# A nanobody against a Halomonas DUF3168 protein

A tryptophan, flanked by an arginine and a tyrosine, marks one loop of our target, a DUF3168 domain-containing protein from Halomonas. The binding site spans this loop and neighboring strands. All structures and binding effects here are computed estimates that only experiments could confirm.

Target sequence: MSALDLLNNHLAGLPALDGVQRIFYRWYDEDVAQGAPPFLLLRPDGGGIENELMQQPDVRLAVCFDYPHECDAAINAIKDFLIQNHTAPGVCNFEILASPTGPFLLNNERNISQMTVRVWT

Starting nanobody: EVQLLESGGGLVQPGGSLRLSCAASGRTSNIIIMAWFRQAPGKERELVSEINNGGGITYADSVKGRFTISRDNSKNTLYLQMNSLKPEDTAVYYCNAEYQYGNRLNIYWGQGTLVTVSS

The two are predicted to dock like this:
Amino acid sequence: MSALDLLNNHLAGLPALDGVQRIFYRWYDEDVAQGAPPFLLLRPDGGGIENELMQQPDVRLAVCFDYPHECDAAINAIKDFLIQNHTAPGVCNFEILASPTGPFLLNNERNISQMTVRVWT
Amino acid sequence: EVQLLESGGGLVQPGGSLRLSCAASGRTSNIIIMAWFRQAPGKERELVSEINNGGGITYADSVKGRFTISRDNSKNTLYLQMNSLKPEDTAVYYCNAEYQYGNRLNIYWGQGTLVTVSS
């Protein structure tokens, strides 16, 4: 089970993400188009320690919503949840490497906030 | 405000090699991720590989061990070395960049370069 899957499963049922689509790796124009649902994107951030003995990959989270305050609420709910629930089956720590950034304005005037988490397995 | 121009596509026999280049111009200092995507006829565009500012790299499982992504920051150029090419690698290959500056986040795509792997 990948670090993306472990983190995604850990965030399952978080009320701030009710109705939020889960997307992996990359969004496309249709994902951010007006009228599209909000999403949580999980992608590798390319950092961390990965070898045959240790795997602590970094995962970038991005949330996309119509309004900046929705992004703020969602990304901070994820942050607070991970601080309070920093372990899960197969994970000995979810470490927040960088405080949430954003919200950033996309070309379609939707908003994205981002955060990076190291998954210690 | 970023322009991406791919080159290096062409016709190659199975088992052959090609090197794709993507020259970035414009406000390139704020690009935080560069990537290669591909789209085969009748299929959706898919991630091939990406590289972030910290040098972290991701490959699709279908190309691991055969393709190598690299970046020359002095030339603002992204490369994809494709070895052991298979007919399944036939696609239009697109360069992609994620740009972040101030309160703006933008995604830029190149126009693509065709790779055909055929005997």

Numbering is sequential along each chain, without an antibody numbering scheme, and residues belong to the binder unless marked as the target's. Each round is compared with the working design, the best one so far.

## CDR3 and the target strand it pairs with

### Round 1

Problem: I33 in CDR1 grazes target R43 and R60. L105 in CDR3 rests against target W27, F104 and L106, and its backbone pairs with target L105. Is I33->W + L105->G predicted to weaken binding?

Solution: Yes, and no reliable pose emerges. Glycine probably gives up hydrophobic contact and loosens the paired backbone, though the bulky tryptophan may also interfere.

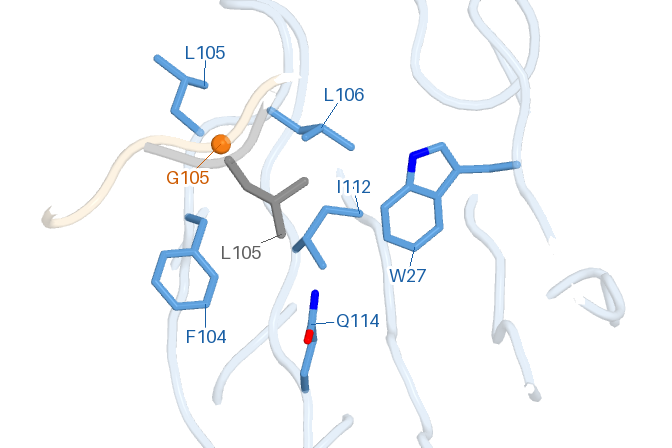
L105->G near target W27, F104 and L106, with the old side chain gray, the new one orange and target residues blue. Throughout, dashed lines are the polar contacts of just the one model drawn; a bond that most other predictions lack is treated as absent in the text.

### Round 2

Problem: In CDR3, N96 hydrogen-bonds to target R26 and Q100 leans on target F104. Would N96->Q + Q100->A tend to improve or spoil modelled binding?

Solution: It tends to spoil it, leaving the pose uncertain. The longer glutamine may misplace its amide, and alanine offers F104 less surface.

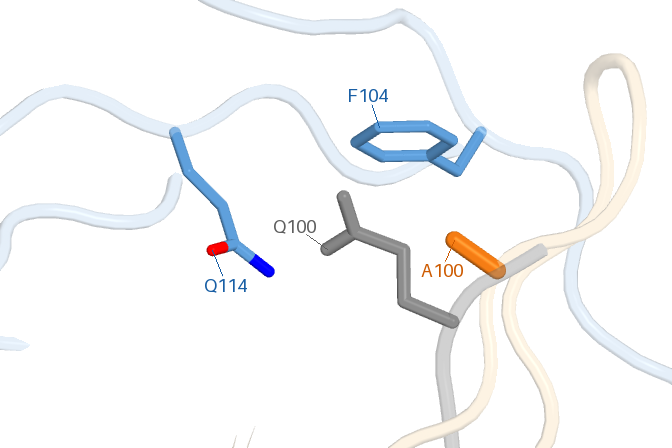
Q100->A beside target F104 and Q114.

### Round 3

Problem: Q100 contacts target F104, while N106 in CDR3 brushes target N107. Does Q100->R + N106->R improve the predicted fit?

Solution: No, modelled binding is about unchanged. R100 keeps the F104 contact and R106 hydrogen-bonds to target N107. However, the pose shifts, E98 loses its salt bridge to target R43, and E50 approaches the like-charged target D45. Gains and losses may cancel.

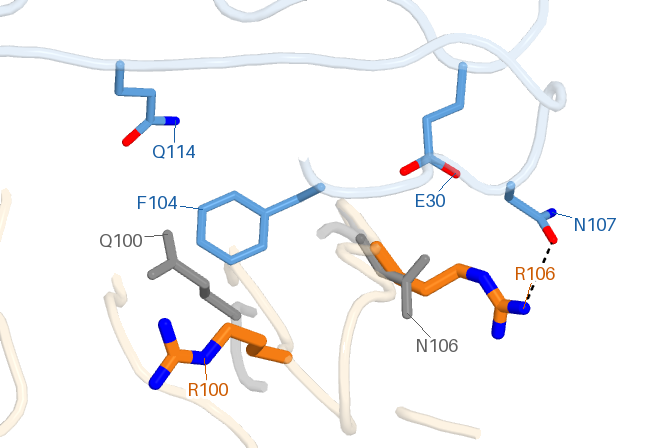
Q100->R + N106->R with target F104 and N107.

### Round 4

Problem: N96 bonds to target R26, and N106 lightly touches target N107. Determine whether N96->H + N106->E retains, exceeds or falls short of the working design's predicted binding.

Solution: It falls short, with no dependable pose. Histidine's ring may fit poorly beside R26, but the added charge at 106 cannot be ruled out.

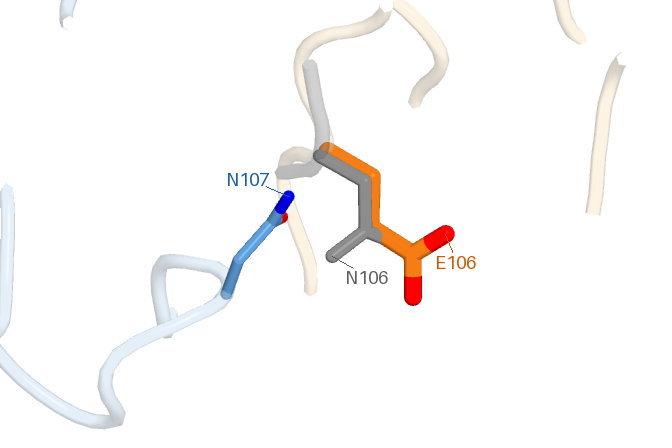
N106->E next to target N107.

### Round 5

Problem: R104 in CDR3 lies against target L105, and the binder's L105 contacts target W27, F104 and L106. Is R104->E + L105->I expected to weaken binding?

Solution: No, it looks unaffected. E104 makes only glancing contacts. I105 loses target W27 but holds target F104 and L106 and adds a backbone bond to target N107. Isoleucine appears to be a workable substitute here. The starting sequence remains the working design.

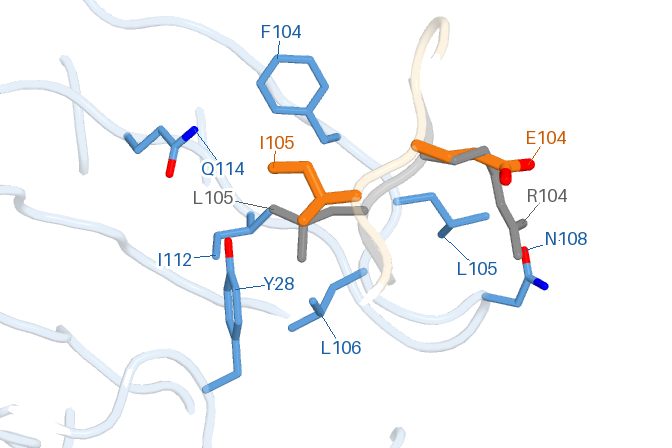
R104->E + L105->I among target F104, L105, L106 and N108.

## Around the target's arginine and tryptophan

### Round 6

Problem: I33 skims target R43 and R60, and I107 in CDR3 sits against target W27. Would I33->L + I107->N tend to improve or spoil predicted binding?

Solution: It tends to improve it, and both replacements enter the working design. N107 still contacts target W27 and now hydrogen-bonds to its backbone, which isoleucine's side chain cannot do. L33 remains peripheral, so the new bond is the likelier cause, apparently outweighing lost contacts with target F104 and L106.

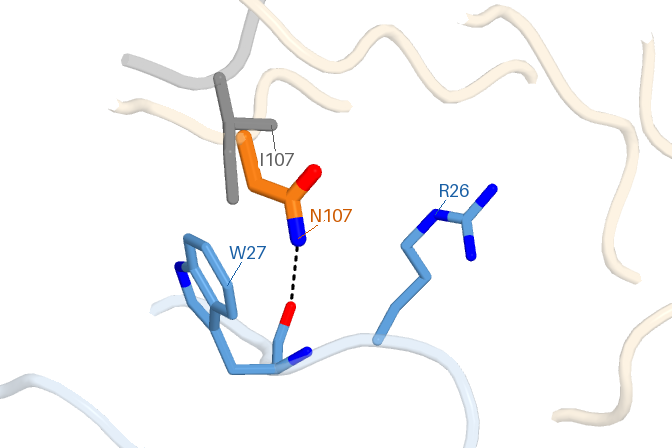
I107->N beside target R26 and W27.

### Round 7

Problem: L33 grazes target R26 and R43, and N96 hydrogen-bonds to target R26. Does L33->E + N96->D improve complementarity in the model?

Solution: No, predicted binding worsens. Yet E33 forms salt bridges with target R26, R43 and R60, and D96 forms one with R26. N107 loses its bond to target W27. Stripping water from two carboxylates may cost more than the charge pairs repay.

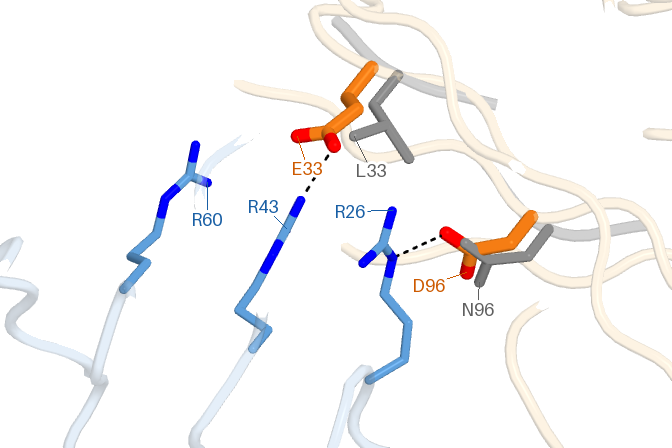
L33->E + N96->D facing target R26, R43 and R60.

### Round 8

Problem: In CDR2, G56 and T58 both brush target G47 and G48. Does G56->N + T58->Q retain, exceed or fall short of the working design's predicted binding?

Solution: It falls short. N56 meets target G46, Q58 hardly reaches it, and E98 loses its salt bridge to target R43. Larger side chains may prevent a close approach to this glycine-rich loop.

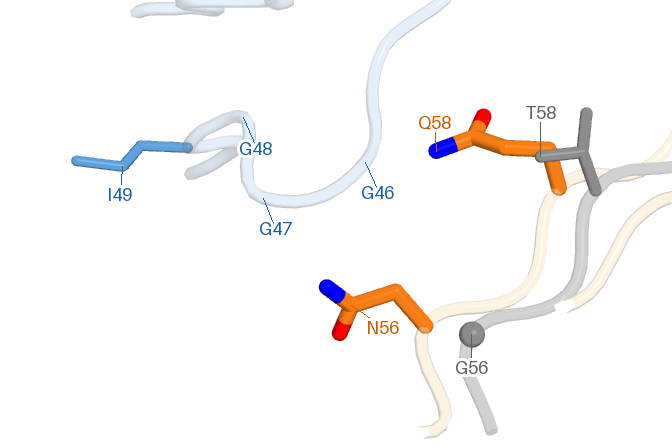
G56->N + T58->Q along target G46 to I49.

### Round 9

Problem: In CDR3, E98 forms a salt bridge with target R43, and N103 pairs its backbone with target L105. Is E98->Y + N103->Y predicted to weaken binding?

Solution: No, it looks much the same, and the pair is not kept. Y98 lies against target R26 and W27, perhaps offsetting the lost salt bridge and the loss of N107's bond to W27. Y103 preserves the pairing, which needs only backbone atoms.

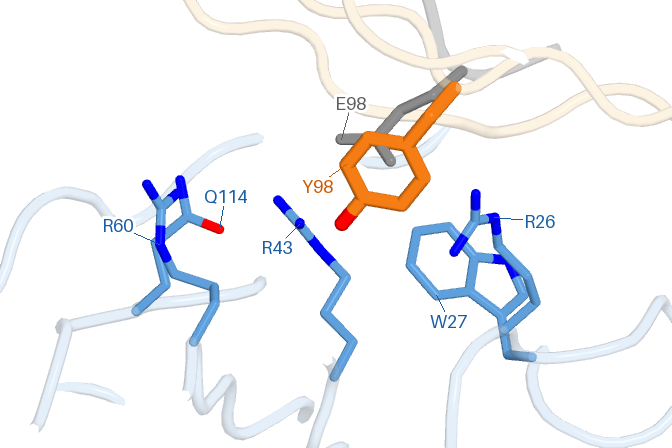
E98->Y near target R26, W27 and R43.

### Round 10

Problem: N103 pairs with target L105, and N107 bonds to the backbone of target W27. Would N103->W + N107->I tend to improve or spoil modelled binding?

Solution: It spoils it badly, and no credible pose is found. Isoleucine forfeits the hydrogen bond, but the starting design docked with I107, so tryptophan's bulk at 103 probably contributes.

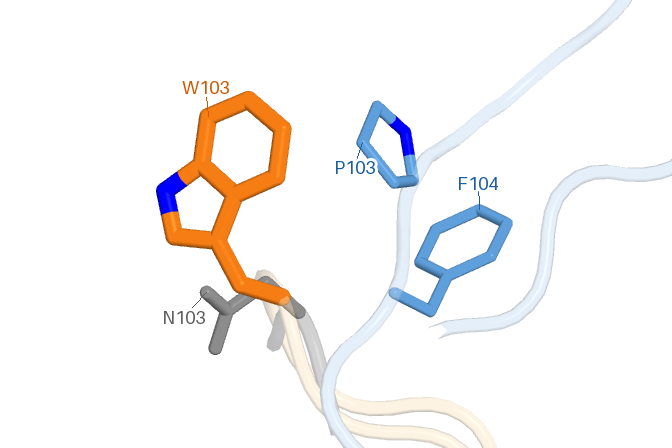
N103->W beside target P103 and F104.

### Round 11

Problem: I57 in CDR2 skims target G47 to I49, and N96 hydrogen-bonds to target R26. Does I57->M + N96->L improve the predicted fit?

Solution: No, modelled binding is far worse and the pose is unresolved. Leucine cannot accept a hydrogen bond from arginine, a plausible cause, though methionine's share is unknown.

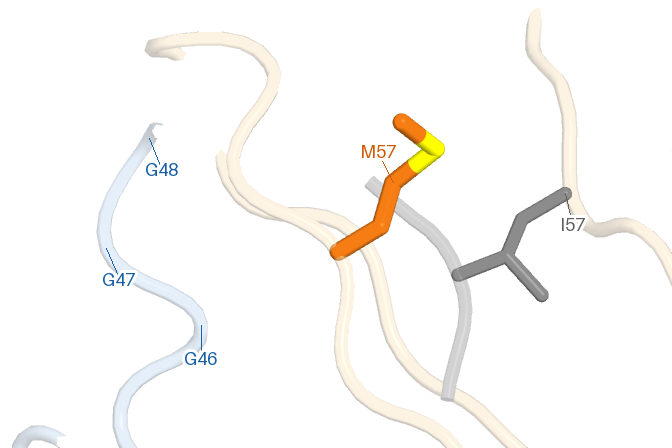
I57->M near target G46, G47 and G48.

## The CDR2 and CDR3 sides of the site

### Round 12

Problem: In CDR2, T58 lightly touches target G47 to I49, and Y59 just reaches target I49. Determine whether T58->V + Y59->W retains, exceeds or falls short of the working design's predicted binding.

Solution: It exceeds it, and both replacements carry forward. V58 nestles against target L53 and Q56. W59 lies along target E50, N51 and E52, forming backbone bonds with target N51 and L53. A nonpolar valine and a broad indole seem to seat CDR2 against this edge, despite bringing D61 near the like-charged target E52.

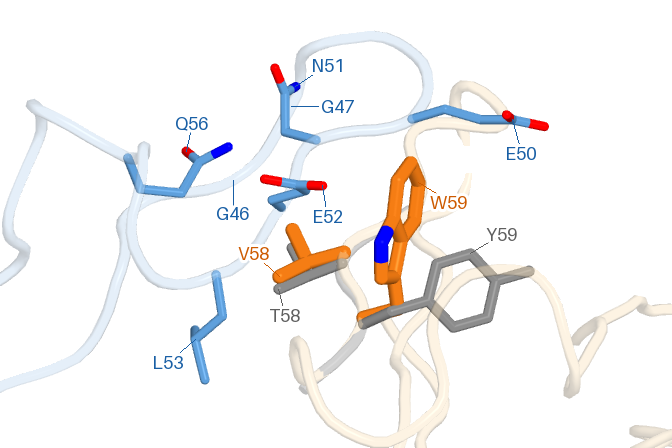
T58->V + Y59->W with target E50 to L53 and Q56.

### Round 13

Problem: L105 contacts target F104 and I112, while N107 bonds to target W27. Is L105->Y + N107->R expected to weaken binding?

Solution: Yes, severely, with no trustworthy pose. Tyrosine may crowd the hydrophobic patch, and arginine would bring positive charge near target R26. Either could be responsible.

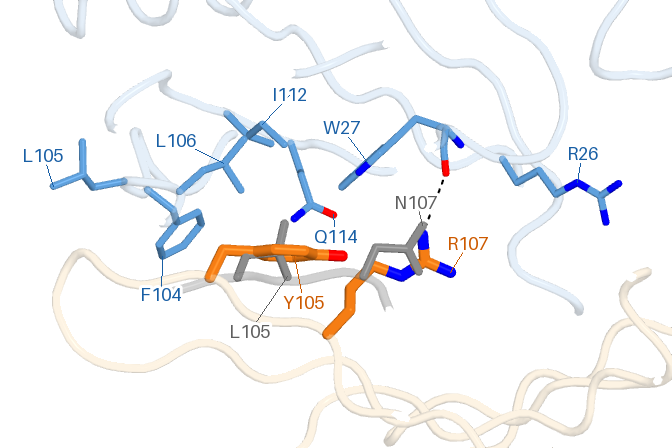
L105->Y + N107->R near target R26, W27, F104 and I112.

### Round 14

Problem: L33 grazes target R26 and R43, and L105 rests on target F104 and I112. Would L33->I + L105->I tend to improve or spoil predicted binding?

Solution: It tends to improve it, and both are kept. The restored I33 stays peripheral, while I105 reaches target W27, F104, L106 and I112. In CDR2, N52 and I57 gain bonds to the target backbone. Isoleucine's branched shape may suit strand pairing, although it brought no net gain alongside R104->E in round 5, so context seems to matter.

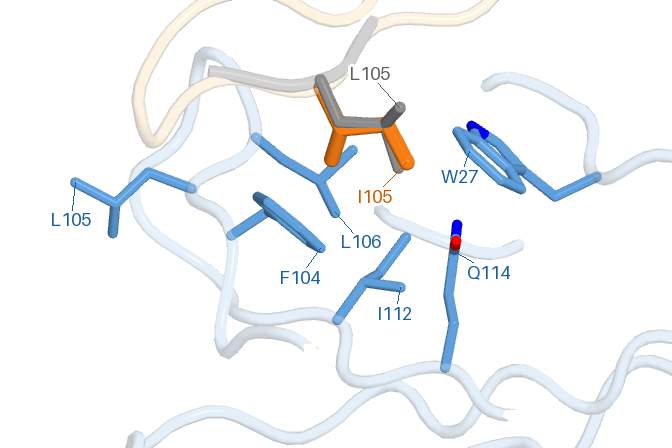
L105->I among target W27, F104, L106 and I112.

### Round 15

Problem: W59 covers target E50 to E52, and N107 bonds to target W27. Does W59->Y + N107->I improve complementarity in the model?

Solution: No, predicted binding worsens. Y59 keeps its backbone bonds but loses the packing, and N52, I57 and D61 each lose a hydrogen bond. I107 touches target R26 and W27 without bonding. Both reversions probably contribute.

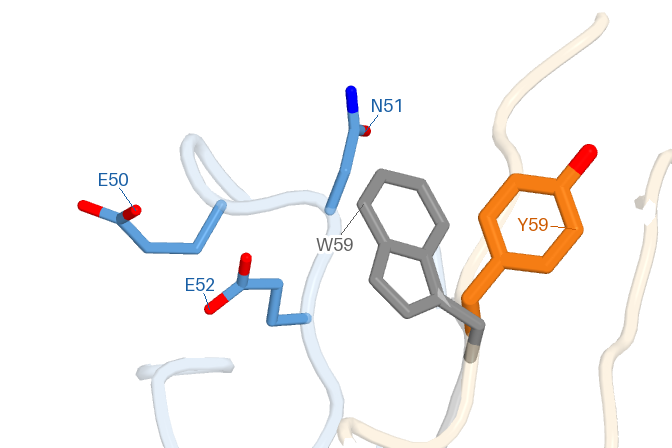
W59->Y alongside target E50, N51 and E52.

### Round 16

Problem: In CDR3, Y99 has no lasting target contact, and N106 hydrogen-bonds to target N107. Does Y99->D + N106->S retain, exceed or fall short of the working design's predicted binding?

Solution: It exceeds it, and both join the working design. D99 also stays clear of the target, S106 merely brushes target W27, and D61 gains contacts with target E52 and L53. The replacements' own contacts do not explain the gain.

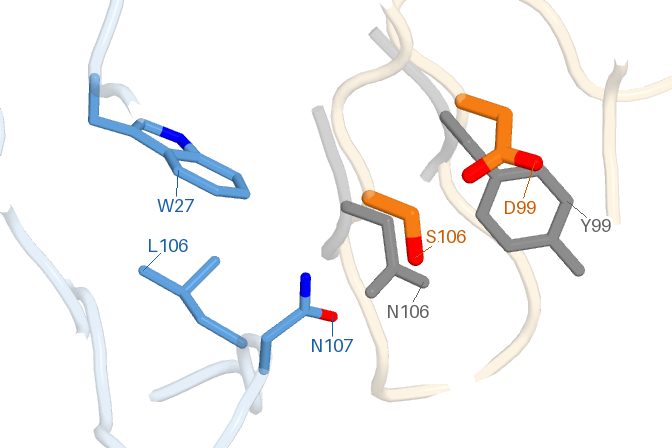
Y99->D + N106->S near target W27, L106 and N107.

### Round 17

Problem: I57 leans on target E50 and pairs its backbone with target I49 and N51. I105 contacts target F104 and L106. Is I57->D + I105->F predicted to weaken binding?

Solution: Yes, greatly. D57 bonds to target N51 but loses the backbone pairing, and other CDR2 contacts loosen. F105 trades target L106 for target Q114. Aspartate is a poor strand former and may be repelled by target E50, while the ring at 105 may be too large.

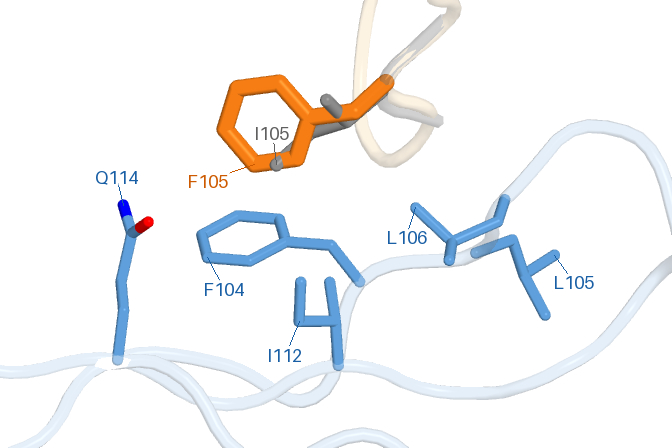
I105->F beside target F104, L106 and Q114.

### Round 18

Problem: V58 contacts target P44 and L53, and W59 lies along target E50 to E52. Would V58->T + W59->Y tend to improve or spoil modelled binding?

Solution: It spoils it considerably. T58 keeps only target P44, Y59 makes no lasting contact, and N52 and I57 lose bonds to the target backbone. This reversal of round 12 suggests that the pair supports the whole CDR2 edge.

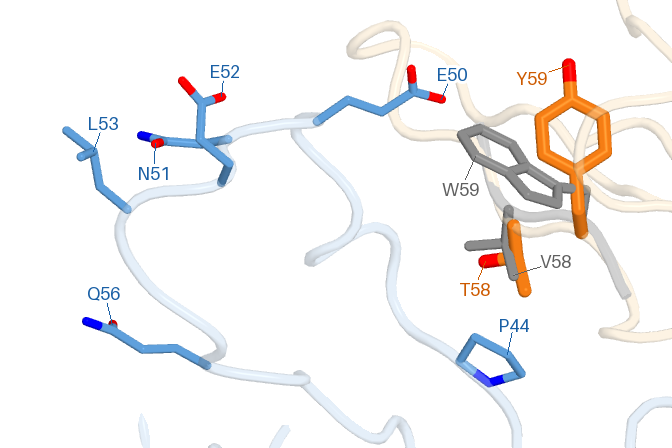
V58->T + W59->Y with target P44 and E50 to L53.

### Round 19

Problem: E98 forms a salt bridge with target R43, and N107 bonds to the backbone of target W27. Does E98->Q + N107->D improve the predicted fit?

Solution: No, modelled binding is much worse, without a reliable pose. Glutamine removes the charge pair, and aspartate cannot donate a hydrogen bond as asparagine does. Round 9 tolerated losing both interactions, but there a tyrosine at 98 supplied new packing.

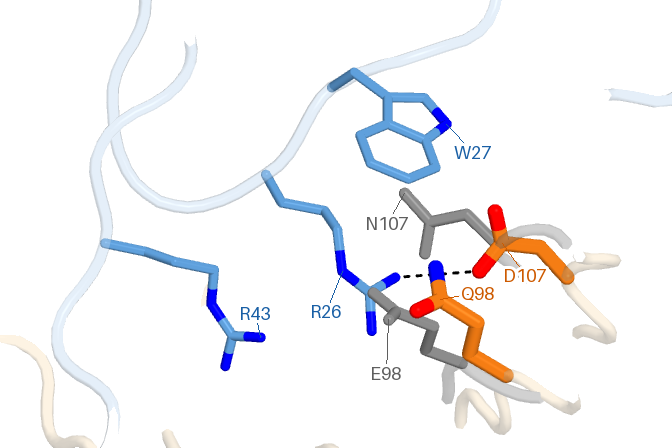
E98->Q + N107->D near target R26, W27 and R43.

## What this target wants

The best design comes from round 16 and carries T58->V + Y59->W + Y99->D + L105->I + N106->S + I107->N. It is predicted to bind far better than the starting nanobody, with a confidently modelled interface.

Final sequence: EVQLLESGGGLVQPGGSLRLSCAASGRTSNIIIMAWFRQAPGKERELVSEINNGGGIVWADSVKGRFTISRDNSKNTLYLQMNSLKPEDTAVYYCNAEDQYGNRISNYWGQGTLVTVSS

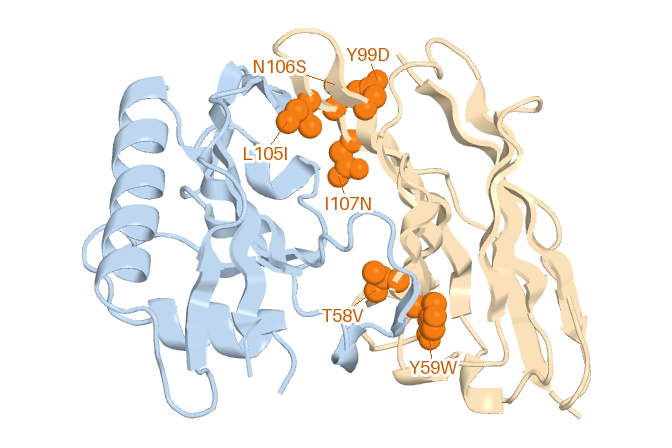
The final complex, with the target pale blue, the binder pale orange and side chains that differ from the start as orange spheres.

The predictions favor backbone pairing on two sides of the site, supported by well-fitted side chains. In CDR2, they favor nonpolar I57 and V58 and a broad W59 along target I49 to L53, with G56 left small. In CDR3, positions 103 and 105 pair with target L105, and an aliphatic residue at 105, preferably isoleucine, covers target F104 and L106.

Around the target's R26 and W27 loop, framework residues F37, R45, L47 and W109 supply packing. The favored polar partners are small neutral amides, N96 for target R26 and N107 for the backbone of target W27. E98 pairs with target R43, though tyrosine appears tolerable there.

The predictions discourage glycine or aromatic rings at 105, charge at 57 or 107, replacing N96, and crowding acids around the target's arginines. Because replacements came in pairs, these preferences for individual positions remain inferences.